# Mutations in a minibinder directed at a Roadblock/LAMTOR2 domain

The target is a Roadblock/LAMTOR2 domain-containing protein from Pseudomonadota.

Target sequence, possibly one domain of the protein: MNDIDIAALDRSVESVRSFLKEGLITTDIWNRRDGLSLAGINQQPAAVALFNQITDALEEAYRATEFPPLNRFYMLDLETDKTMLIIRHSKEMLQGIMLDTTKTNLGMLLSVVLPRALDDVAKACR

Starting minibinder: NPYLSDEEVEALTPEEARKALPKLMKIIKKLLKKYKNNPVAIKLLKQLIKIIEEYRNSSRLIQNRAIMNTQRSLKQLEESN

Here is the predicted structure of the unmutated complex.
């Protein structure tokens, strides 16, 4: 079992909420190996399970096709004005952020929230 | 309603937390029988068993997060079926 600072994960999630405000629909930070969501807002275990599987499939496809490997994140434009951002914090830790695109500044998401979340979670998992 | 709110889980005493995981395991085993012909449900329920077994001896904080995660998963499973 790794030494994970759960309180730091909670503070990181609150930072995400404070930047995204009403645009934030859900976020989960989860242990990839078993799907345990350790922190989040409006946490959605079904979404965790789904995106854990999608991330596995993406990595396998990249490996099989000799594409450059998946790095830190991927993003999905979804129907009903939604965006899903999946962050690979490490081999063992993933995060999902679901957004209402009509209430979200995507520049803020990618230029501020994403780099901050990457740093916060890296420090929580040291 | 057999499930506690997130706030109630955070407030569990050590004795109450120790008892909560076996109760959830009993529910999971009952649902394995109910959904035995639903491969997606069976996969989820087996994942929850793995989580409970892996974290039952973890720190109280992580154990409480496992309880919360398990309860949310069970609620969502039954709401979608």
């Amino acid at each position: 079992m790794n030494d994970i600072d759960i309180a730091a994960l909670d503070r990181s999630v609150e930072s995400v909420r404070s930047f995204l405000k009403e645009g934030l629909i859900t976020t989960d930070i989860w242990n990839r190996r078993d799907g345990l969501s350790l922190a989040g807002i409006n946490q959605q275990p079904a979404a965790v399970a789904l995106f854990n599987q999608i991330t596995d499939a993406l990595e396998e496809a990249y490996r099989a096709t000799e594409f450059p490997p998946l790095n830190r994140f991927y993003m999905l434009d979804l129907e009903t004005d939604k965006t899903m951002l999946i962050i690979r914090h490490s081999k063992e830790m993933l995060q999902g952020i679901m957004l209402d695109t009509t209430k979200t500044n995507l520049g803020m998401l990618l230029s501020v929230v994403l780099p901050r979340a990457l740093d916060d979670v890296a420090k929580a998992c040291r | 309603n057999p499930y506690l709110s997130d706030e109630e889980v955070e407030a569990l005493t050590p004795e109450e937390a120790r008892k909560a995981l076996p109760k959830l395991m009993k529910i999971i085993k009952k649902l394995l029988k109910k959904y035995k012909n639903n491969p997606v449900a069976i996969k989820l329920l087996k994942q929850l068993i793995k989580i409970i077994e892996e974290y039952r001896n973890s720190s109280r904080l992580i154990q409480n997060r496992a309880i919360m995660n398990t309860q949310r998963s069970l609620k969502q499973l039954e709401e979608s079926n």

All structures and binding effects described here are computed predictions, not experimental findings.

Step 1. Carrying N69H, the binder is predicted to attach to the target much more firmly. In the binder's fourth helix, N69 packs against target L36 and hydrogen-bonds to the backbone of target S37. Histidine keeps both contacts and also reaches target P45, suggesting that its ring adds packing surface without sacrificing the polar bond. This variant becomes the working design.

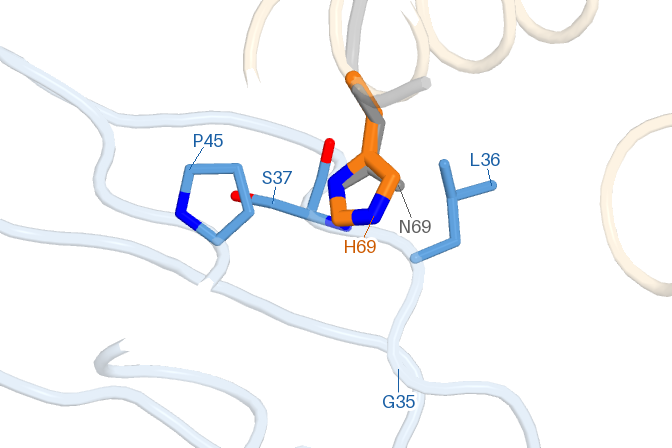
N69H beside target L36, S37 and P45, with the old side chain gray, the new one orange and target residues blue. Dashes in these pictures mark polar contacts in a single prediction; some don't hold up in repeat predictions, and the text doesn't count them.

Step 2. R65K: essentially no change in predicted binding. R65, also in the fourth helix, forms a salt bridge with target D10, packs against target L38 and hydrogen-bonds to its backbone. Lysine reproduces all three, so either long, positive side chain appears to serve. The working design keeps arginine.

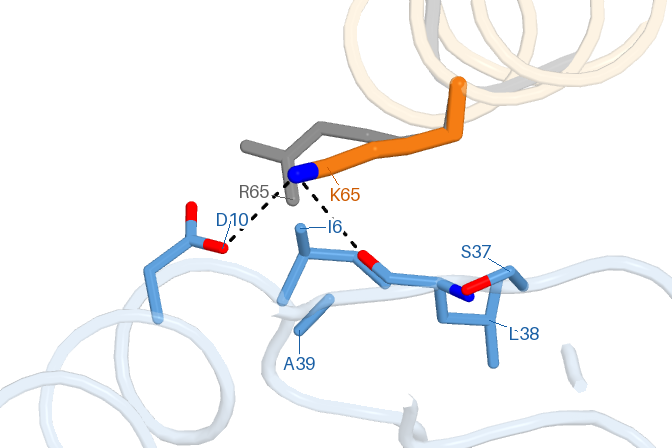
R65K with target D10, S37 and L38.

Step 3. Should I51F+Y55F be made, recognition of the target is expected to deteriorate sharply. In the binder's third helix, I51 rests on target L36, while Y55 packs against target M1, D34 and L36 and hydrogen-bonds to N31 and D34. The variant cannot be placed reliably and is discarded. Losing the tyrosine hydroxyl, crowding position 51, or both could be responsible.

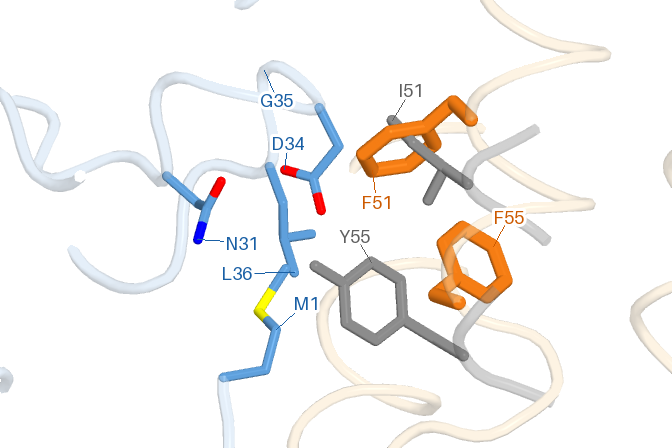
I51F+Y55F with target M1, N31, D34 and L36.

Step 4. With L44V+Q76E, the binder is predicted to hold the target more firmly. Binder position 44 makes no lasting target contact with either residue. At position 76, in the fourth helix, glutamate gives up glutamine's hydrogen bond to target Q44, keeps the one to the A46 backbone, and packs against P45 and A46. That closer fit may help, although neither mutation is tested alone. Both enter the working design.

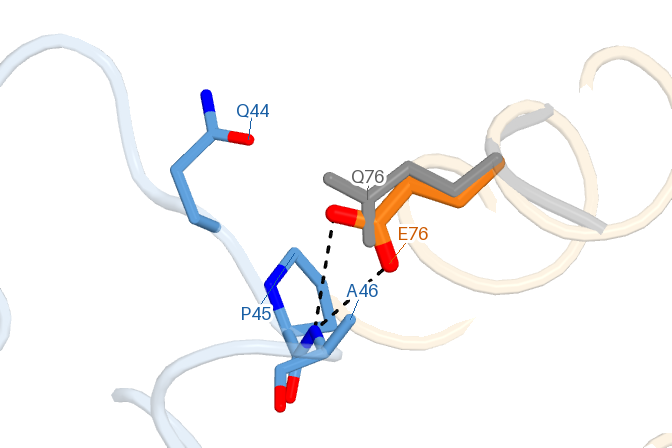
Q76E with target Q44, P45 and A46.

Step 5. S59N: predicted binding stays about the same. This position lies in the loop between the binder's third and fourth helices, where neither serine nor asparagine engages the target consistently. Serine is retained.

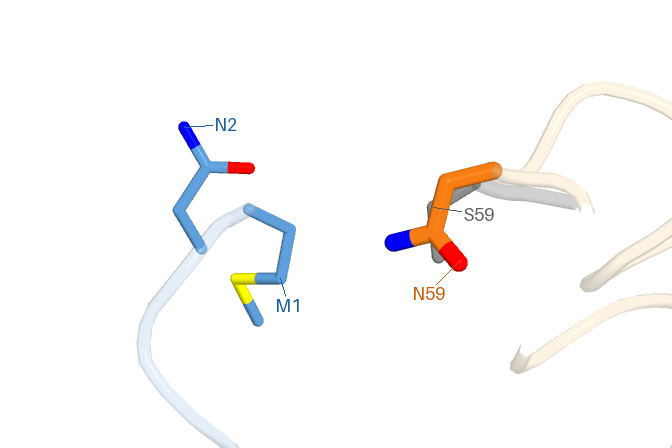
S59N with target M1 and N2.

Step 6. If E76R is introduced, modelled recognition deteriorates greatly. Arginine hydrogen-bonds to target Q44 but loses the packing on P45 and A46 and the bond to the A46 backbone. That target residue lies at the start of a helix, where backbone NH groups typically favor an acceptor, which arginine's side chain cannot supply. Glutamate stays.

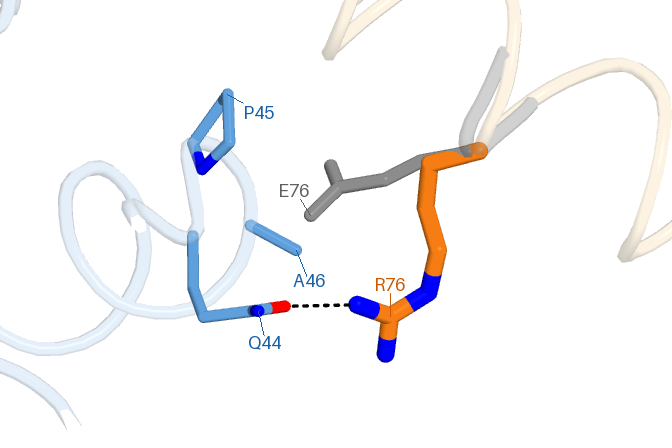
E76R with target Q44, P45 and A46.

Step 7. Bearing K50T+I51Y, the binder is expected to attach far less firmly. In the third helix, K50 only grazes target R33 and D34, whereas I51 packs against D34 and L36. No dependable binding arrangement emerges, and the pair is dropped. As in step 3, an aromatic ring at position 51 may be too bulky, but a second mutation again clouds the inference.

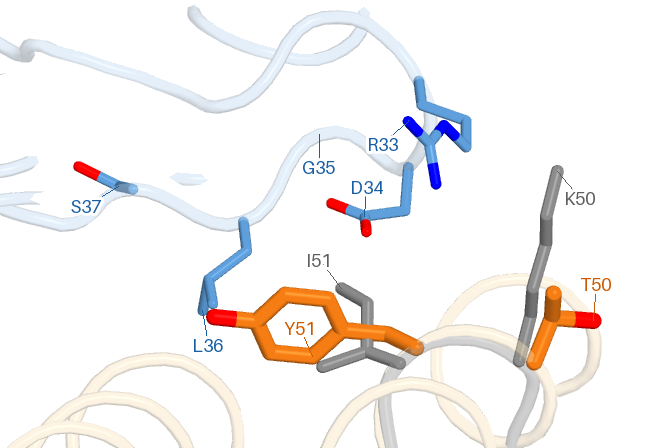
K50T+I51Y, laid onto the working design's pose, with target R33, D34 and L36.

Step 8. R72P+E76L: a much worse binder by prediction. R72, in the fourth helix, hydrogen-bonds to target Q43 and packs against Q43 and P45. Proline cannot replace that bond and tends to distort helices, while leucine lacks the acceptor that E76 offers target A46. The complex becomes uncertain, and neither mutation is kept.

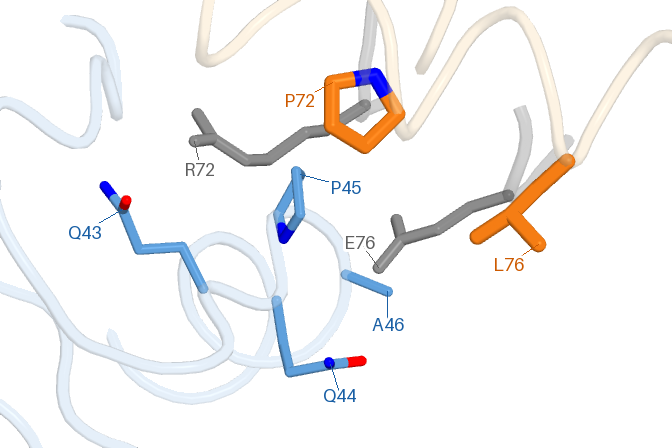
R72P+E76L, laid onto the working design's pose, with target Q43, P45 and A46.

Step 9. Should R65Q+R72K be made, predicted recognition falls steeply. Glutamine cannot maintain the salt bridge to target D10, and lysine, though positive, lacks the broad guanidinium group with which R72 may engage target Q43 and P45. With no trustworthy model of the complex, the two effects cannot be separated. Both arginines remain.

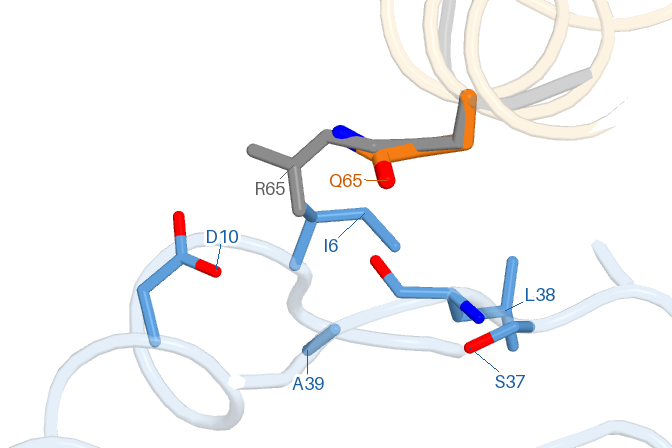
R65Q, laid onto the working design's pose, with target D10 and L38.

Step 10. Carrying Y55V, the binder grips the target far less firmly in the model. Valine merely brushes target L36, losing the packing on M1 and D34 and the hydrogen bonds to N31 and D34. Elsewhere, binder A66 gains contact with target L36, while binder E76 stops packing on target A46. This single mutation suggests that tyrosine's reach and hydroxyl anchor the third helix, and Y55 is retained.

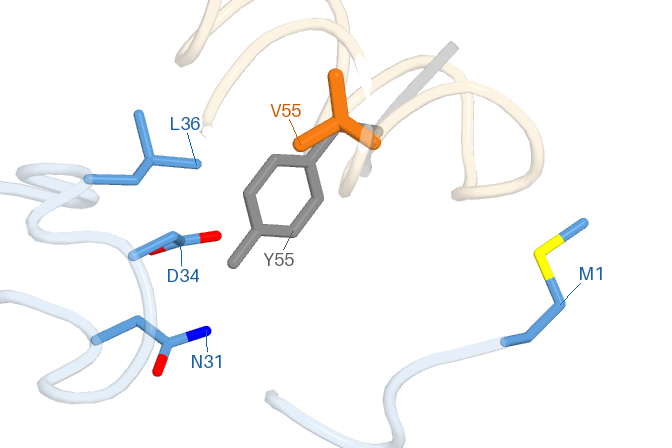
Y55V with target M1, N31, D34 and L36.

Step 11. R65E+R72Q: far weaker predicted binding. Glutamate would place a negative charge by target D10, replacing attraction with likely repulsion, and glutamine shortens the side chain facing target Q43 and P45. The binder finds no well-defined position, and the working design is unchanged.

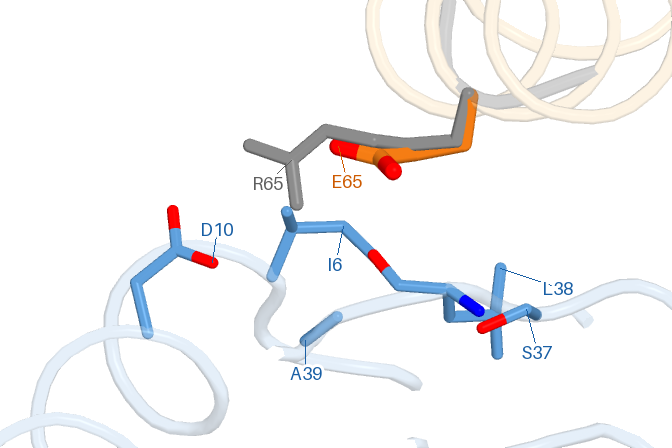
R65E, laid onto the working design's pose, with target D10 and L38.

Step 12. Given T70I+E76Q, recognition is expected to deteriorate. Position 70, in the fourth helix, has no stable target contact before or after. Glutamine at 76 regains the hydrogen bond to target Q44 and keeps the one to the A46 backbone, but loses the packing on P45 and A46; binder L61 meanwhile gains contact with target I6. The lost packing may matter, though T70I could act indirectly. Neither is adopted.

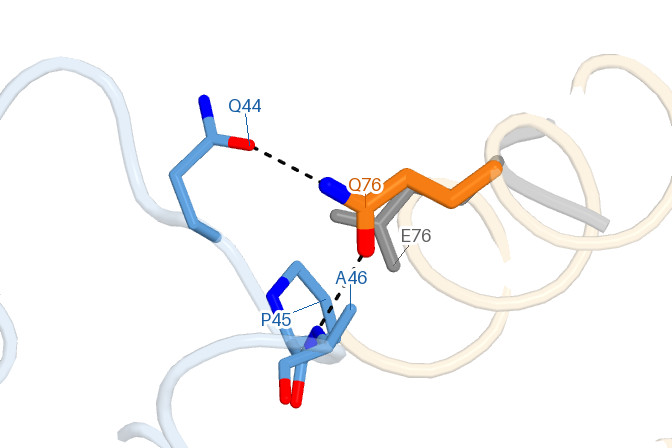
E76Q with target Q44, P45 and A46.

Step 13. With S59A+R65H, the binder is predicted to attach much less firmly. Binder S59 has no regular target contact to lose, so suspicion falls on histidine, which is shorter than arginine and mostly uncharged, making it a poor partner for target D10. No reliable complex is available to confirm this, and both mutations are rejected.

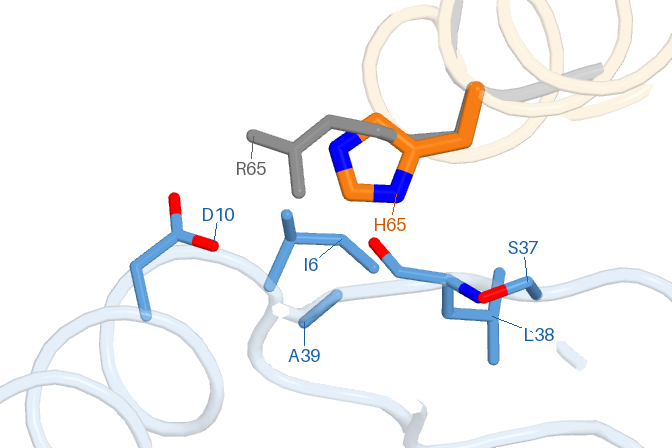
R65H, laid onto the working design's pose, with target D10 and L38.

Step 14. I62F+R72E: a far worse binder in the computation. I62, early in the fourth helix, lightly touches target M1 and I6, where phenylalanine may not fit. Glutamate shortens and reverses the charge of the side chain facing target Q43 and P45. Either could explain why the binder's placement becomes uncertain, and the pair is set aside.

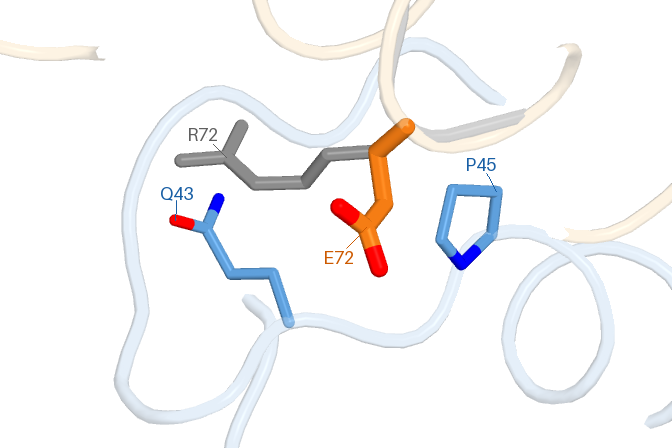
R72E, laid onto the working design's pose, with target Q43 and P45.

Step 15. Should R65I be made, predicted recognition deteriorates severely. Isoleucine's side chain can form neither the salt bridge with target D10 nor the hydrogen bond to the L38 backbone, and no convincing complex results. Taken with the tolerance of lysine, this implies a need for a long, positive donor. R65 stays.

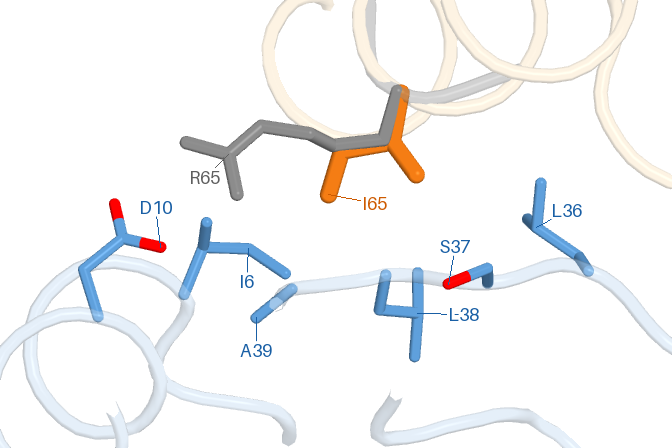
R65I, laid onto the working design's pose, with target D10 and L38.

Step 16. Carrying R72F+E76F, the binder is expected to hold far less firmly. Both rings remove polar groups that bond to target Q43 and the A46 backbone, and the complex cannot be modelled with confidence. Hydrophobic bulk seems a poor substitute around target P45, and neither mutation is carried forward.

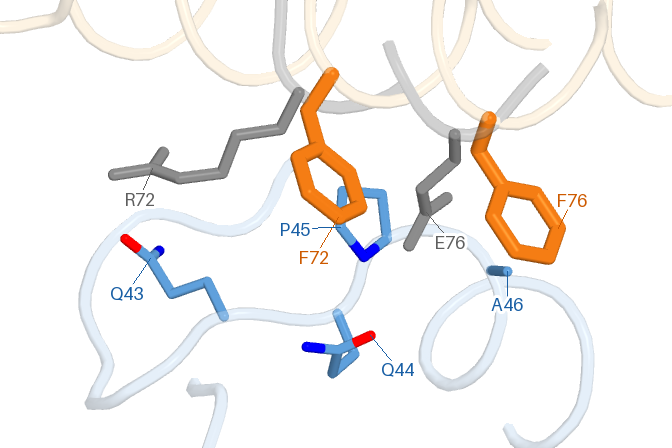
R72F+E76F with target Q43, P45 and A46.

Step 17. E54R+L61Q: a better binder by prediction. In the third helix, E54 forms a salt bridge with target R33; arginine instead bridges to and packs against target D34, despite lying near the like charge of R33. In the fourth helix, Q61 packs against target I6, which L61 does not steadily reach in the working design. Either new contact could account for the gain, and both mutations are adopted.

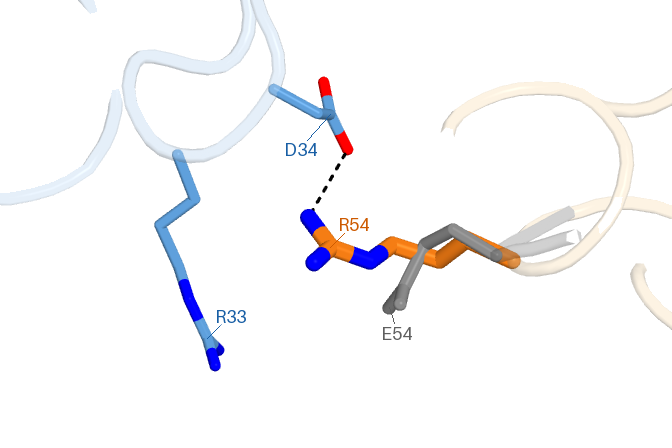
E54R with target R33 and D34.

Step 18. If S59N is made in this new background, recognition is predicted to continue essentially unaltered. The loop asparagine now skims target N2, apparently too lightly to matter. The working design keeps serine.

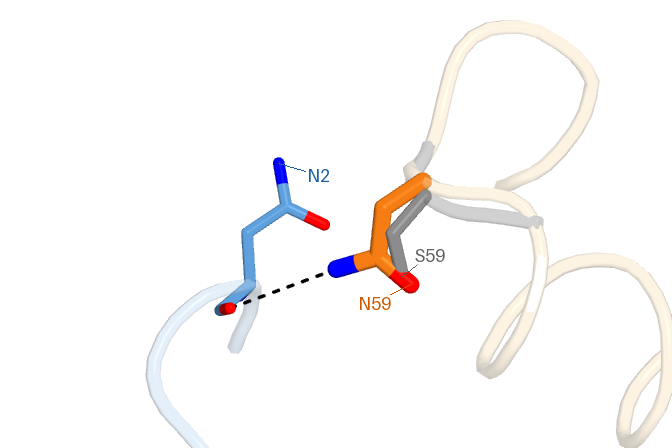
S59N with target N2.

Step 19. With K50E+E76Q, the binder is expected to attach with about equal firmness. Binder position 50 has no persistent target contact either way. Q76 loses the packing on target A46 but keeps the bond to its backbone, bonds to Q44 and, unlike in step 12, still packs against P45. Glutamate therefore seems dispensable here, although the working design is left as it is.

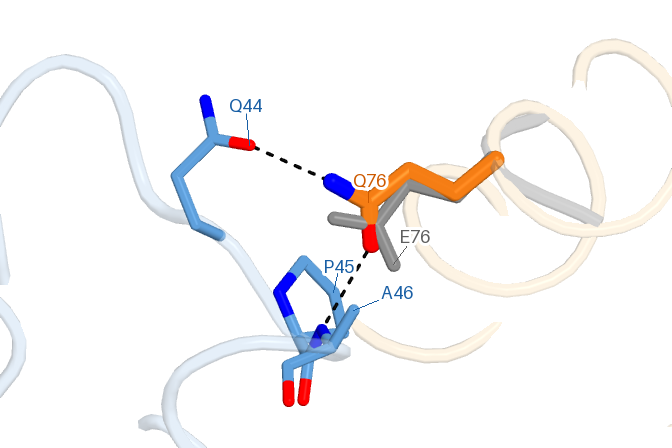
E76Q with target Q44, P45 and A46.

The best design overall comes from step 17 and carries L44V+E54R+L61Q+N69H+Q76E. It is predicted to bind far better than the starting design, with a confidently modelled interface.

Final sequence: NPYLSDEEVEALTPEEARKALPKLMKIIKKLLKKYKNNPVAIKVLKQLIKIIERYRNSSRQIQNRAIMHTQRSLKELEESN

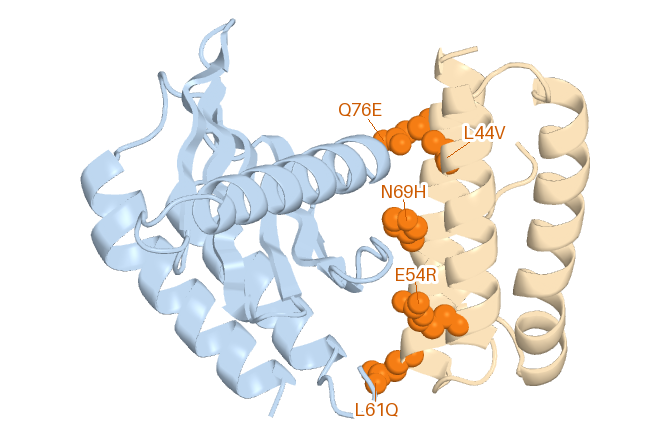
The final complex, with the target pale blue, the binder pale orange and side chains that differ from the start as orange spheres.

The predictions favor a binder that engages this target through two helices. In the third, Y55 supplies a ring and hydroxyl for target M1, N31, D34 and L36, supported by I51 packing and a hydrogen bond from Q47 to the target D34 backbone. Arginine suits position 54, beside target D34, though its contribution is not isolated.

In the fourth helix, position 65 needs arginine or lysine for target D10 and L38, and position 69 favors histidine, which bonds to target S37 while packing on L36 and P45. Binder Q61 and I62 cover target I6, R72 meets target Q43 and P45, and S73 adds packing on P45. Position 76 favors an acceptor for the target A46 backbone, either glutamate or, in some backgrounds, glutamine.

The clearest changes to avoid are valine at binder position 55, isoleucine at 65 and arginine at 76. Other uncharged or acidic residues at 65, aromatic residues at 51 and replacements of R72 also fare poorly in the predictions, but only alongside other mutations, so their individual costs remain uncertain.